The starting design was a 71-residue minibinder that laid its second and third helices against PhoP, the alkaline phosphatase synthesis transcriptional regulatory protein from Nocardioidaceae.

Target: MPISLHLGTKMSVAISCNPLPRALYLPNVGSMIEVQEIKLDPETRRAWRNDEELTLSRKEFDLVHALIKRAGDVVSRDELMRDVWNATFYTSSKTIDVHLGWVRRKLGDDPRKPHLITTLRGKGLRFEKA

Starting design: SSDEIEEAFERFKKNISKVKNLKEAEKEEDKFVDAVYDLQKKNGDAQIEKMRKYMGKFDDIIDEFLERNQQ

In silico complex, binder last:
């Protein structure tokens, strides 16, 4: 019997002396990111759905990028305002909601029953892994 | 109609050049974003590409403003 009893299911955790300690780490910053049918290239600022290229505005791209690079995690509205809009003191997050609405249409994501970007009321937004 | 988003954007452009501090800039930003939000509710998808175009121009102006005024 191979030694399978303690491999665990956490393949994303590197516990060896790997020269790149993130051998199983998350996204390759500056390289292609692919989650579900969405593919994003931060270096060229290009995006696709099912291999069909999408035309996104600069902030629409930045919003998708900020979420997809942390797929599975909740990204707060405050984090998005800081990271995408460079805001330190925003009192309104309507700009997020306007851009999110357009992003969902471009990604083919139904806002009433989304499969890509979930709004978690009071917490933020999450790009779903599946 | 089709002129509403352009009028809102031109008003924003005029007013943002006159703000004296970040708080006034935030008010002008909120006015424009509110206008886009309300037009999207009113018109649905009828002028979505035009609204996206003006929002992009707005976003660029705000980024340039923040770069010049970050101290």
């Amino acid at each position: 019997m191979p030694i399978s009893l303690h491999l665990g299911t956490k393949m994303s955790v590197a516990i060896s002396c790997n020269p790149l300690p993130r051998a199983l780490y998350l996204p390759n910053v500056g390289s292609m990111i692919e989650v579900q049918e969405i593919k994003l290239d931060p270096e060229t600022r290009r995006a696709w759905r099912n291999d069909e290229e999408l035309t996104l505005s600069r902030k629409e791209f930045d919003l998708v990028h900020a979420l997809i690079k942390r797929a599975g995690d909740v990204v707060s509205r405050d984090e998005l305002m800081r990271d995408v809009w460079n805001a330190t003191f925003y009192t309104s997050s309507k700009t997020i909601d306007v851009h999110l609405g357009w992003v969902r249409r471009k990604l083919g994501d139904d806002p009433r029953k989304p499969h890509l970007i979930t709004t978690l009321r009071g917490k933020g937004l999450r790009f779903e892994k599946a | 109609s089709s002129d509403e988003i352009e009028e809102a954007f031109e008003r924003f452009k005029k007013n943002i050049s006159k703000v004296k501090n970040l708080k006034e800039a935030e008010k002008e930003e909120d006015k424009f974003v509110d206008a886009v939000y309300d037009l999207q509710k009113k018109n649905g998808d009828a002028q979505i590409e035009k609204m996206r175009k003006y929002m992009g121009k707005f976003d660029d102006i705000i980024d340039e403003f923040l770069e010049r005024n970050q101290q």

The binder's Val36, Ile48, Met51 and Met55 gathered around the target's Trp102, while its aspartates paired with the target's Arg58, Lys59, Lys94 and Arg105. At one edge, helix 2 met the target loop containing Phe89.

All structures and binding outcomes here came from computer predictions, not experiments. Each trial altered the best design so far, called the working design.

## Trial 1: position 59

Asp59Gln changed a helix 3 residue that lay against the target's Lys59 and hydrogen-bonded to its His99. Predicted affinity fell sharply, and the binder could not be placed reliably. A short, negative side chain probably suits this spot beside a lysine.

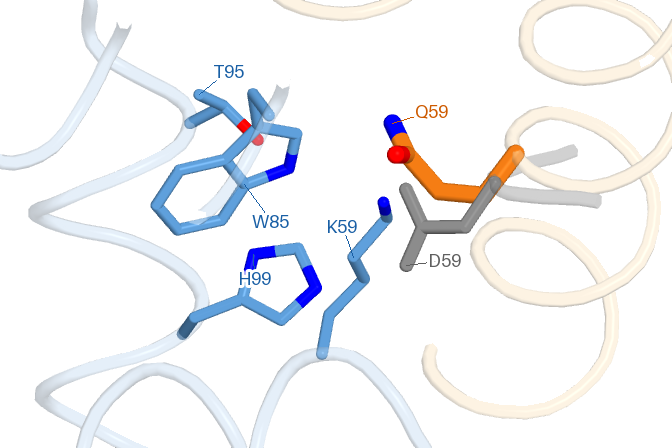
Asp59Gln near target Lys59 and His99, with the old side chain gray, the new one orange and target residues blue. The close-ups each come from a single predicted structure, whose polar contacts are dashed; the text counts only contacts that most of the models share.

## Trial 2: positions 45 and 59

Asp45Gly/Asp59Tyr replaced the same aspartate and another, in a loop, that paired with the target's Arg105. The variant ranked far lower, with no dependable binding arrangement. Losing Asp59 may have been enough, though the two effects were not separated.

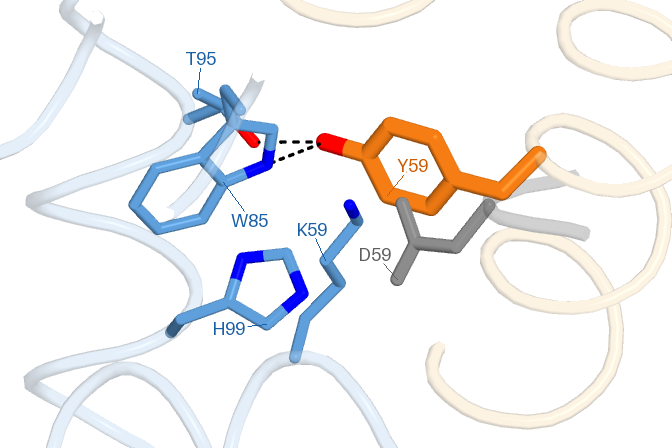
Asp59Tyr beside target Lys59, Trp85 and His99.

## Trial 3: positions 49 and 59

Glu49Tyr/Asp59Gln combined the first change with one at a glutamate that grazed the target's Lys106. This was a much poorer predicted binder. Its placement was uncertain, and the tyrosine evidently could not make up for Asp59Gln.

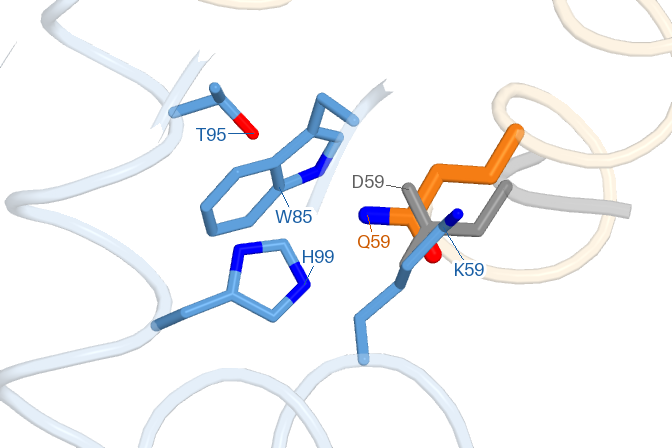
Asp59Gln among target Lys59, Trp85, Thr95 and His99.

## Trial 4: positions 30 and 33

Asp30Asn/Val33Glu altered helix 2, where Asp30 brushed the target's Thr91 and Ser92, and Val33 rested on its Lys94 and Thr95. Predicted affinity decreased. Asn30 still brushed Ser92, but Glu33 kept only Thr95, suggesting that position 33 prefers a nonpolar side chain even beside a lysine.

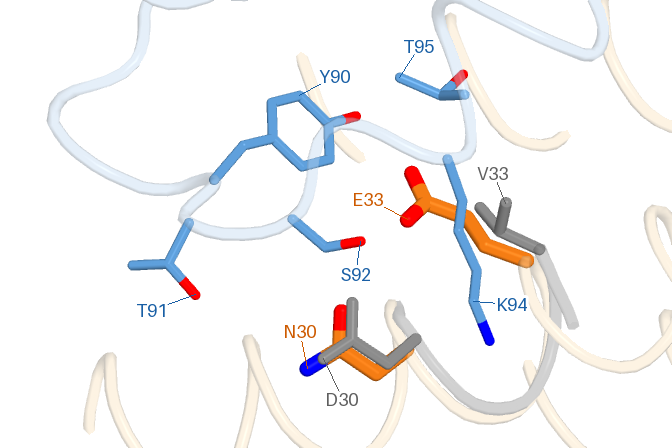
Asp30Asn/Val33Glu near target Ser92, Lys94 and Thr95.

## Trial 5: position 22

Leu22Arg replaced a helix 2 leucine that leaned on the target's Phe89. Predicted affinity rose greatly, making this the working design. Arg22 hydrogen-bonded to the backbone of the target's Asn86, although contacts with its Tyr90 and Thr55 disappeared elsewhere. A long polar side chain may suit this loop's available backbone.

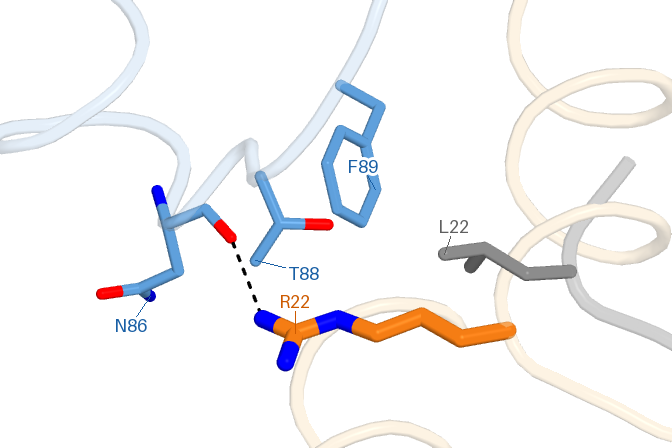
Leu22Arg beside target Asn86, Thr88 and Phe89.

## Trial 6: positions 37 and 52

Tyr37Gln/Arg52Leu removed a ring lying on the target's Lys94 and Val98, and an arginine that paired with its Glu60 and touched its Trp102. The result ranked far lower. No trustworthy complex emerged, perhaps because of the lost packing, the lost salt bridge or both.

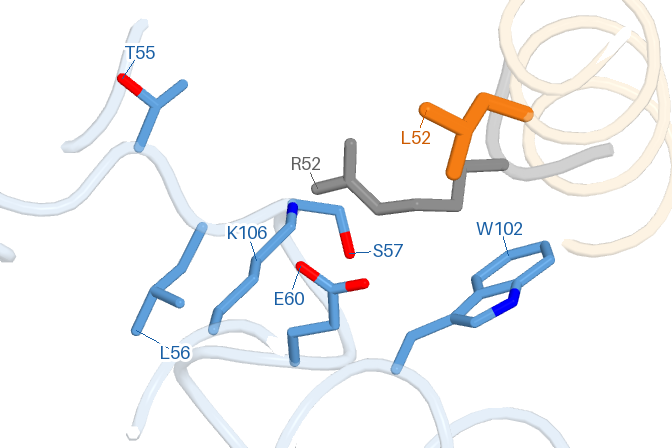
Arg52Leu near target Glu60, Trp102 and Lys106.

## Trial 7: positions 30 and 56

Before Asp30Asn/Gly56Ser, Asp30 hydrogen-bonded to the target's Ser92 backbone, and Gly56 had no consistent partner. The variant was a better predicted binder, and both changes were kept. Asn30 retained the bond and added packing against Ser92, Ser56 grazed the target's Ser57, and Arg52 regained its bond to the target's Thr55 backbone. Either change could have helped, and Val33Glu now looked the likelier problem in trial 4.

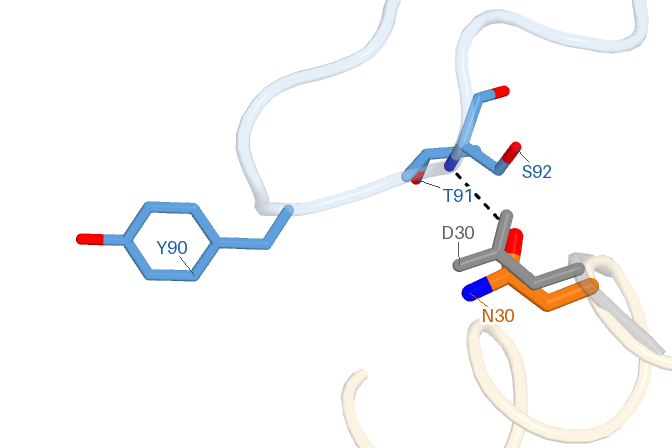
Asp30Asn alongside target Tyr90, Thr91 and Ser92.

## Trial 8: positions 22 and 40

Arg22Lys/Gln40Asp changed an arginine now touching the target's Thr88 and Phe89, and a glutamine hydrogen-bonded to its Trp102. Predicted affinity held about level, so neither change was adopted. Asp40 added a salt bridge to the target's Arg105, possibly offset by the hydrogen bonds lost at binder positions 22 and 30.

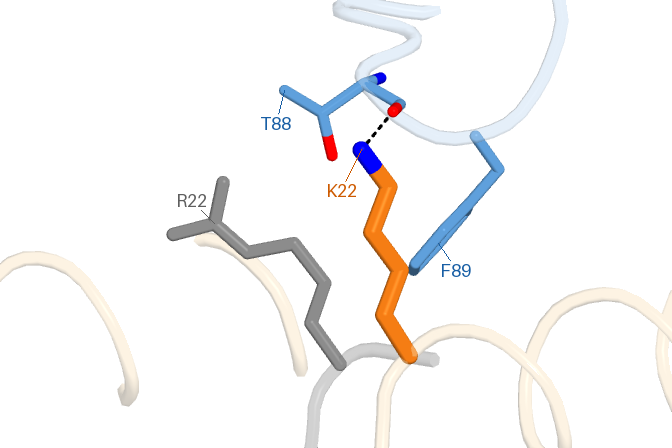
Arg22Lys next to target Thr88 and Phe89.

## Trial 9: positions 37 and 59

Tyr37Asp/Asp59Ile replaced the ring on the target's Lys94 and Val98, and the aspartate at its Lys59 and His99. Predicted affinity decreased steeply, leaving no reliable placement. Putting charge on a packing surface and hydrocarbon at a polar site may have mismatched both.

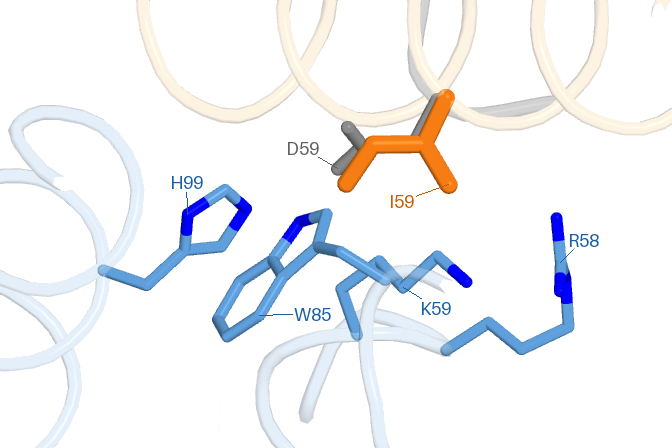
Asp59Ile, overlaid on the earlier design's pose, near target Lys59 and His99.

## Trial 10: position 26

Glu26Arg reversed the charge of a helix 2 residue that skimmed the target's Phe89, Tyr90 and Thr91. It ranked about the same and was set aside. Arg26 hydrogen-bonded to the target's Asn86 backbone and Thr91, but such bonds may merely replace bonds to water.

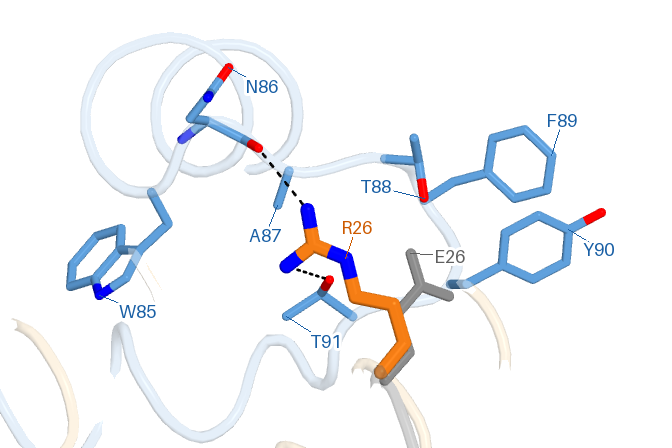
Glu26Arg along the target stretch from Trp85 to Thr91.

## Trial 11: position 63

Asp63Ala removed a helix 3 carboxylate that formed salt bridges with the target's Arg58 and Lys59. This change alone made a far poorer predicted binder. Alanine found no lasting contact, which points to those charge pairs as an anchor.

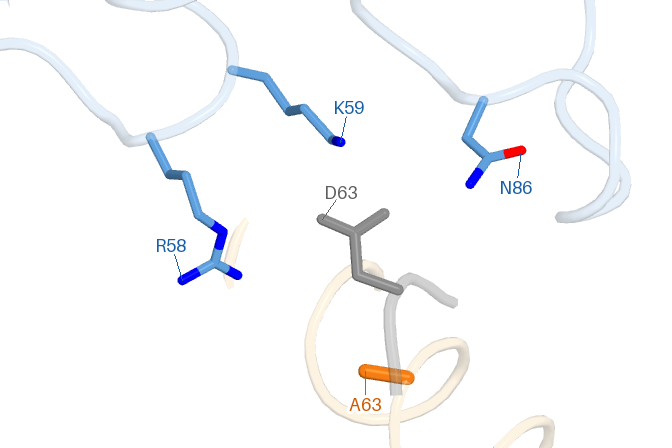
Asp63Ala facing target Arg58, Lys59 and Asn86.

## Trial 12: position 30

Asn30Gln lengthened the amide bonded to the target's Ser92 backbone. Predicted affinity hardly moved, and Asn30 stayed. Glutamine lost the bond, but the binder's Ala25, Glu29 and Phe65 settled against the target's Phe89, perhaps compensating.

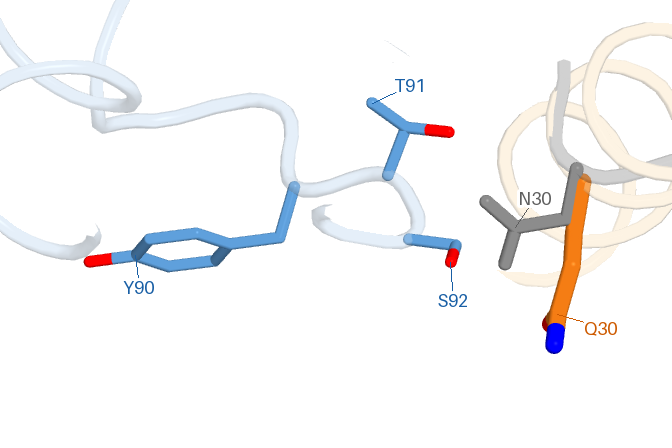
Asn30Gln near target Tyr90, Thr91 and Ser92.

## Trial 13: positions 26 and 69

Glu26Arg/Asn69Tyr changed the glutamate skimming the target's Phe89 loop and a helix 3 asparagine with no regular partner. The ranking was essentially unchanged, and the pair was dropped. Tyr69 stayed unengaged, while Arg26 bonded to the target's Trp85, Asn86 and Thr91, again without apparent benefit.

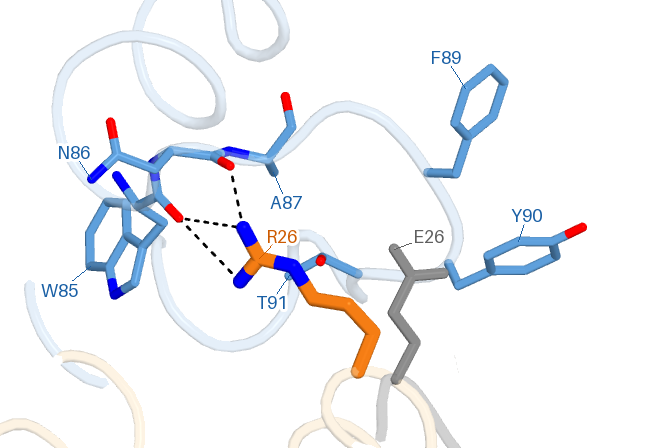
Glu26Arg beside target Trp85, Asn86, Tyr90 and Thr91.

## Trial 14: positions 59 and 60

Asp59Tyr/Asp60Ala removed neighboring acids, the first touching the target's Lys59 and His99, the second paired with its Arg58. Predicted affinity fell heavily, and no convincing complex formed. Lost charge pairing was a likely cause, although Asp60's own share remained unknown.

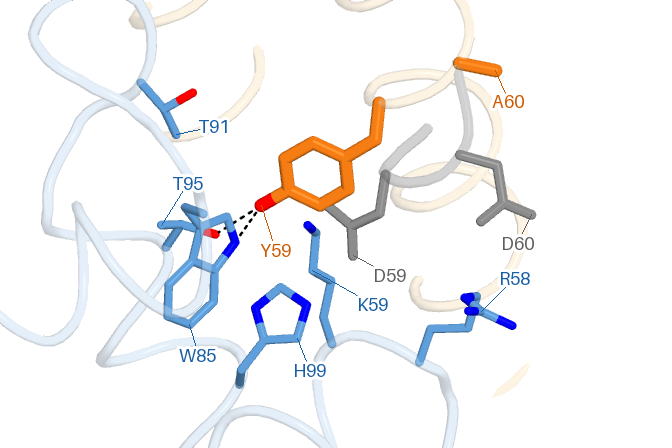
Asp59Tyr/Asp60Ala opposite target Arg58, Lys59 and His99.

## Trial 15: positions 33 and 48

Val33Ile/Ile48Met changed two nonpolar residues, one on the target's Lys94 and Thr95, the other on its Trp102 and Arg105. Predicted affinity increased, and both changes entered the working design. The new residues kept those partners, and Met48 also reached the target's Lys106. Nearby, Gln40 switched its hydrogen bond from the target's Trp102 to its Val98 backbone. Either replacement may have filled the interface more snugly.

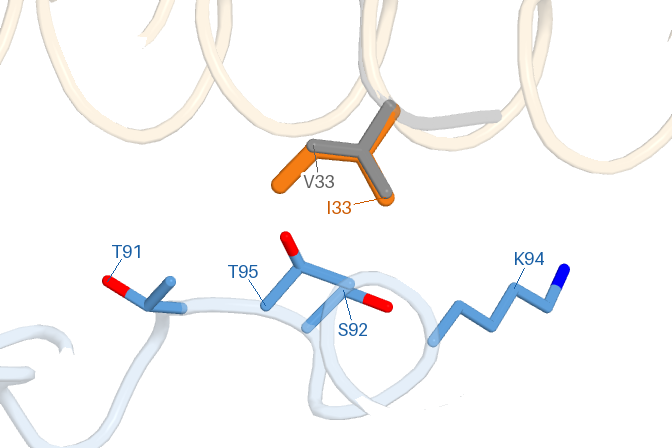
Val33Ile against target Lys94 and Thr95.

## Trial 16: positions 26 and 66

Glu26Asp/Leu66Lys altered a glutamate now contacting the target's Thr88 and Tyr90, and a leucine grazing its Trp85 and Asn86. The variant was a comparable predicted binder and was not retained. Asp26 kept both partners and Lys66 bonded to the Trp85 backbone, suggesting a tolerant edge.

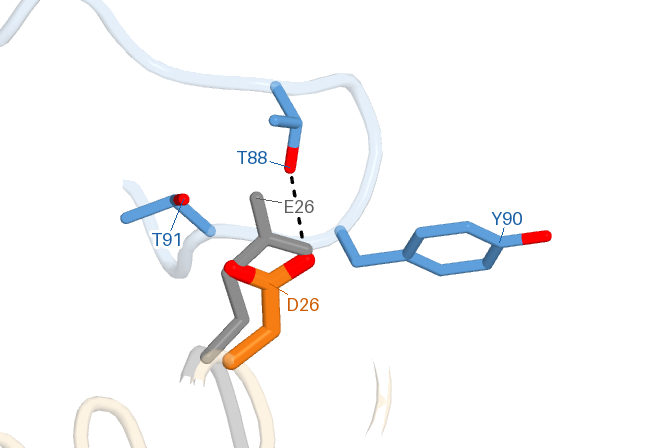
Glu26Asp near target Thr88, Tyr90 and Thr91.

## Trial 17: positions 29 and 37

Glu29Gln/Tyr37Arg changed a glutamate lightly touching the target's Thr91, and the tyrosine covering its Lys94, Asp97 and Val98. This design ranked lower. Gln29 behaved much as before, whereas Arg37 lost Asp97 and brought positive charge close to Lys94. Repulsion was a plausible cause, though Tyr37Arg was not tested alone.

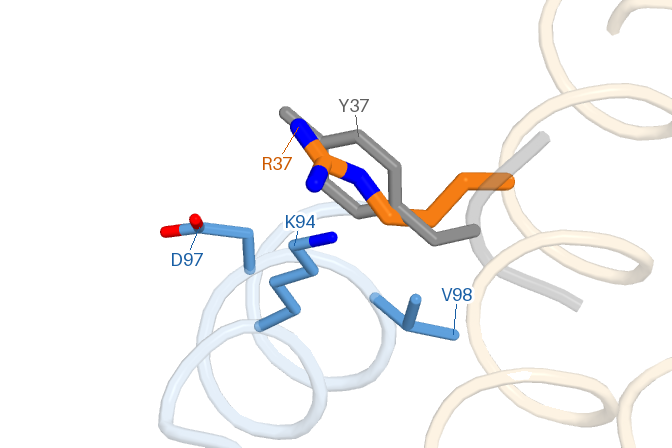
Tyr37Arg over target Lys94, Asp97 and Val98.

## Trial 18: position 49

Glu49Gln neutralized a helix 3 residue that by now paired with the target's Lys106. Predicted affinity stayed similar, and Glu49 remained. Glutamine made no persistent contact, so that salt bridge probably contributed little.

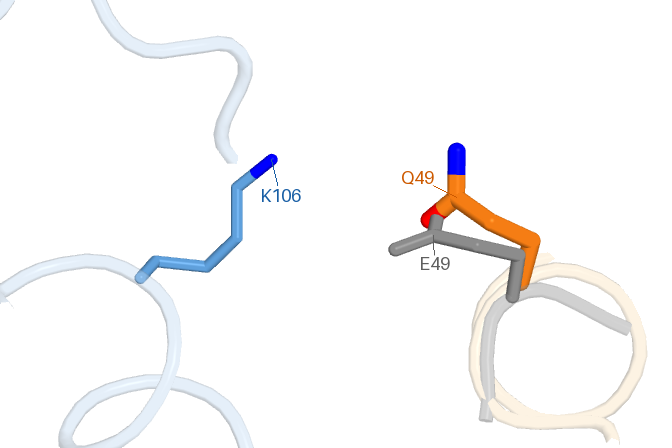
Glu49Gln near target Lys106.

## Trial 19: position 45

Asp45Leu replaced the loop aspartate that lay against the target's Arg105 and formed a salt bridge with it. The variant ranked about level and was not kept. Leucine still rested on Arg105, suggesting that packing could serve here without the charge.

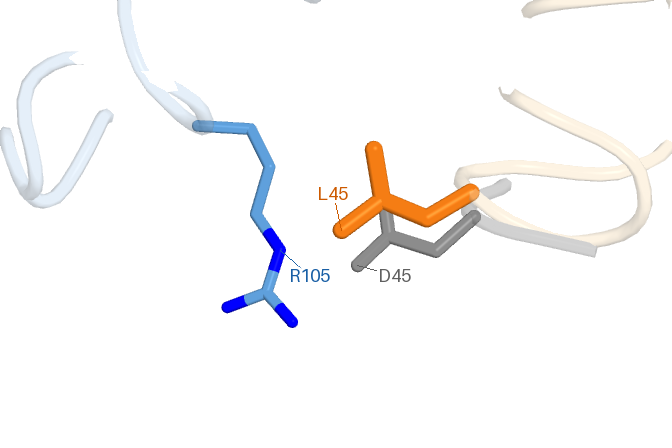
Asp45Leu beside target Arg105.

## The final design

The best design came from trial 15 and carried Leu22Arg/Asp30Asn/Val33Ile/Ile48Met/Gly56Ser. It was a far better predicted binder than the start, with a confidently modelled interface.

Final design: SSDEIEEAFERFKKNISKVKNRKEAEKEENKFIDAVYDLQKKNGDAQMEKMRKYMSKFDDIIDEFLERNQQ

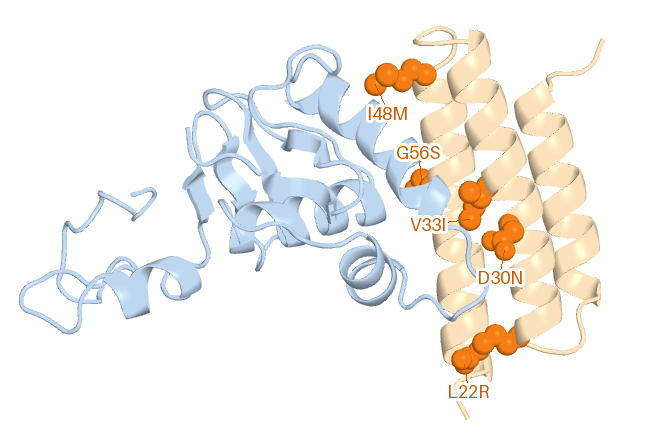
The final complex, with the target pale blue, the binder pale orange and side chains that differ from the start as orange spheres.

## What this target wants

The predictions favored acidic side chains on helix 3 facing the target's Arg58, Lys59 and His99. The binder's Asp59 and Asp63 each mattered individually, whereas the charges at 45 and 49 were dispensable.

They also favored nonpolar packing along the target helix from Lys94 to Lys106, supplied by the binder's Ile33, Val36, Tyr37, Met48, Met51 and Met55, with Arg52 reaching the target's Glu60. Support for positions 33, 37, 48 and 52 came only from paired changes, and 36, 51 and 55 were never varied.

Near the target's Phe89 loop, a long, basic residue at binder position 22 was preferred to leucine. Arg22 was not among the final design's main contacts, so contacts did not fully explain that gain. Either amide fitted position 30, and extra hydrogen bonds from position 26 brought no predicted benefit.

Above all, the predictions argued against replacing Asp59 or Asp63 and, more tentatively, against charged side chains at binder positions 33 and 37.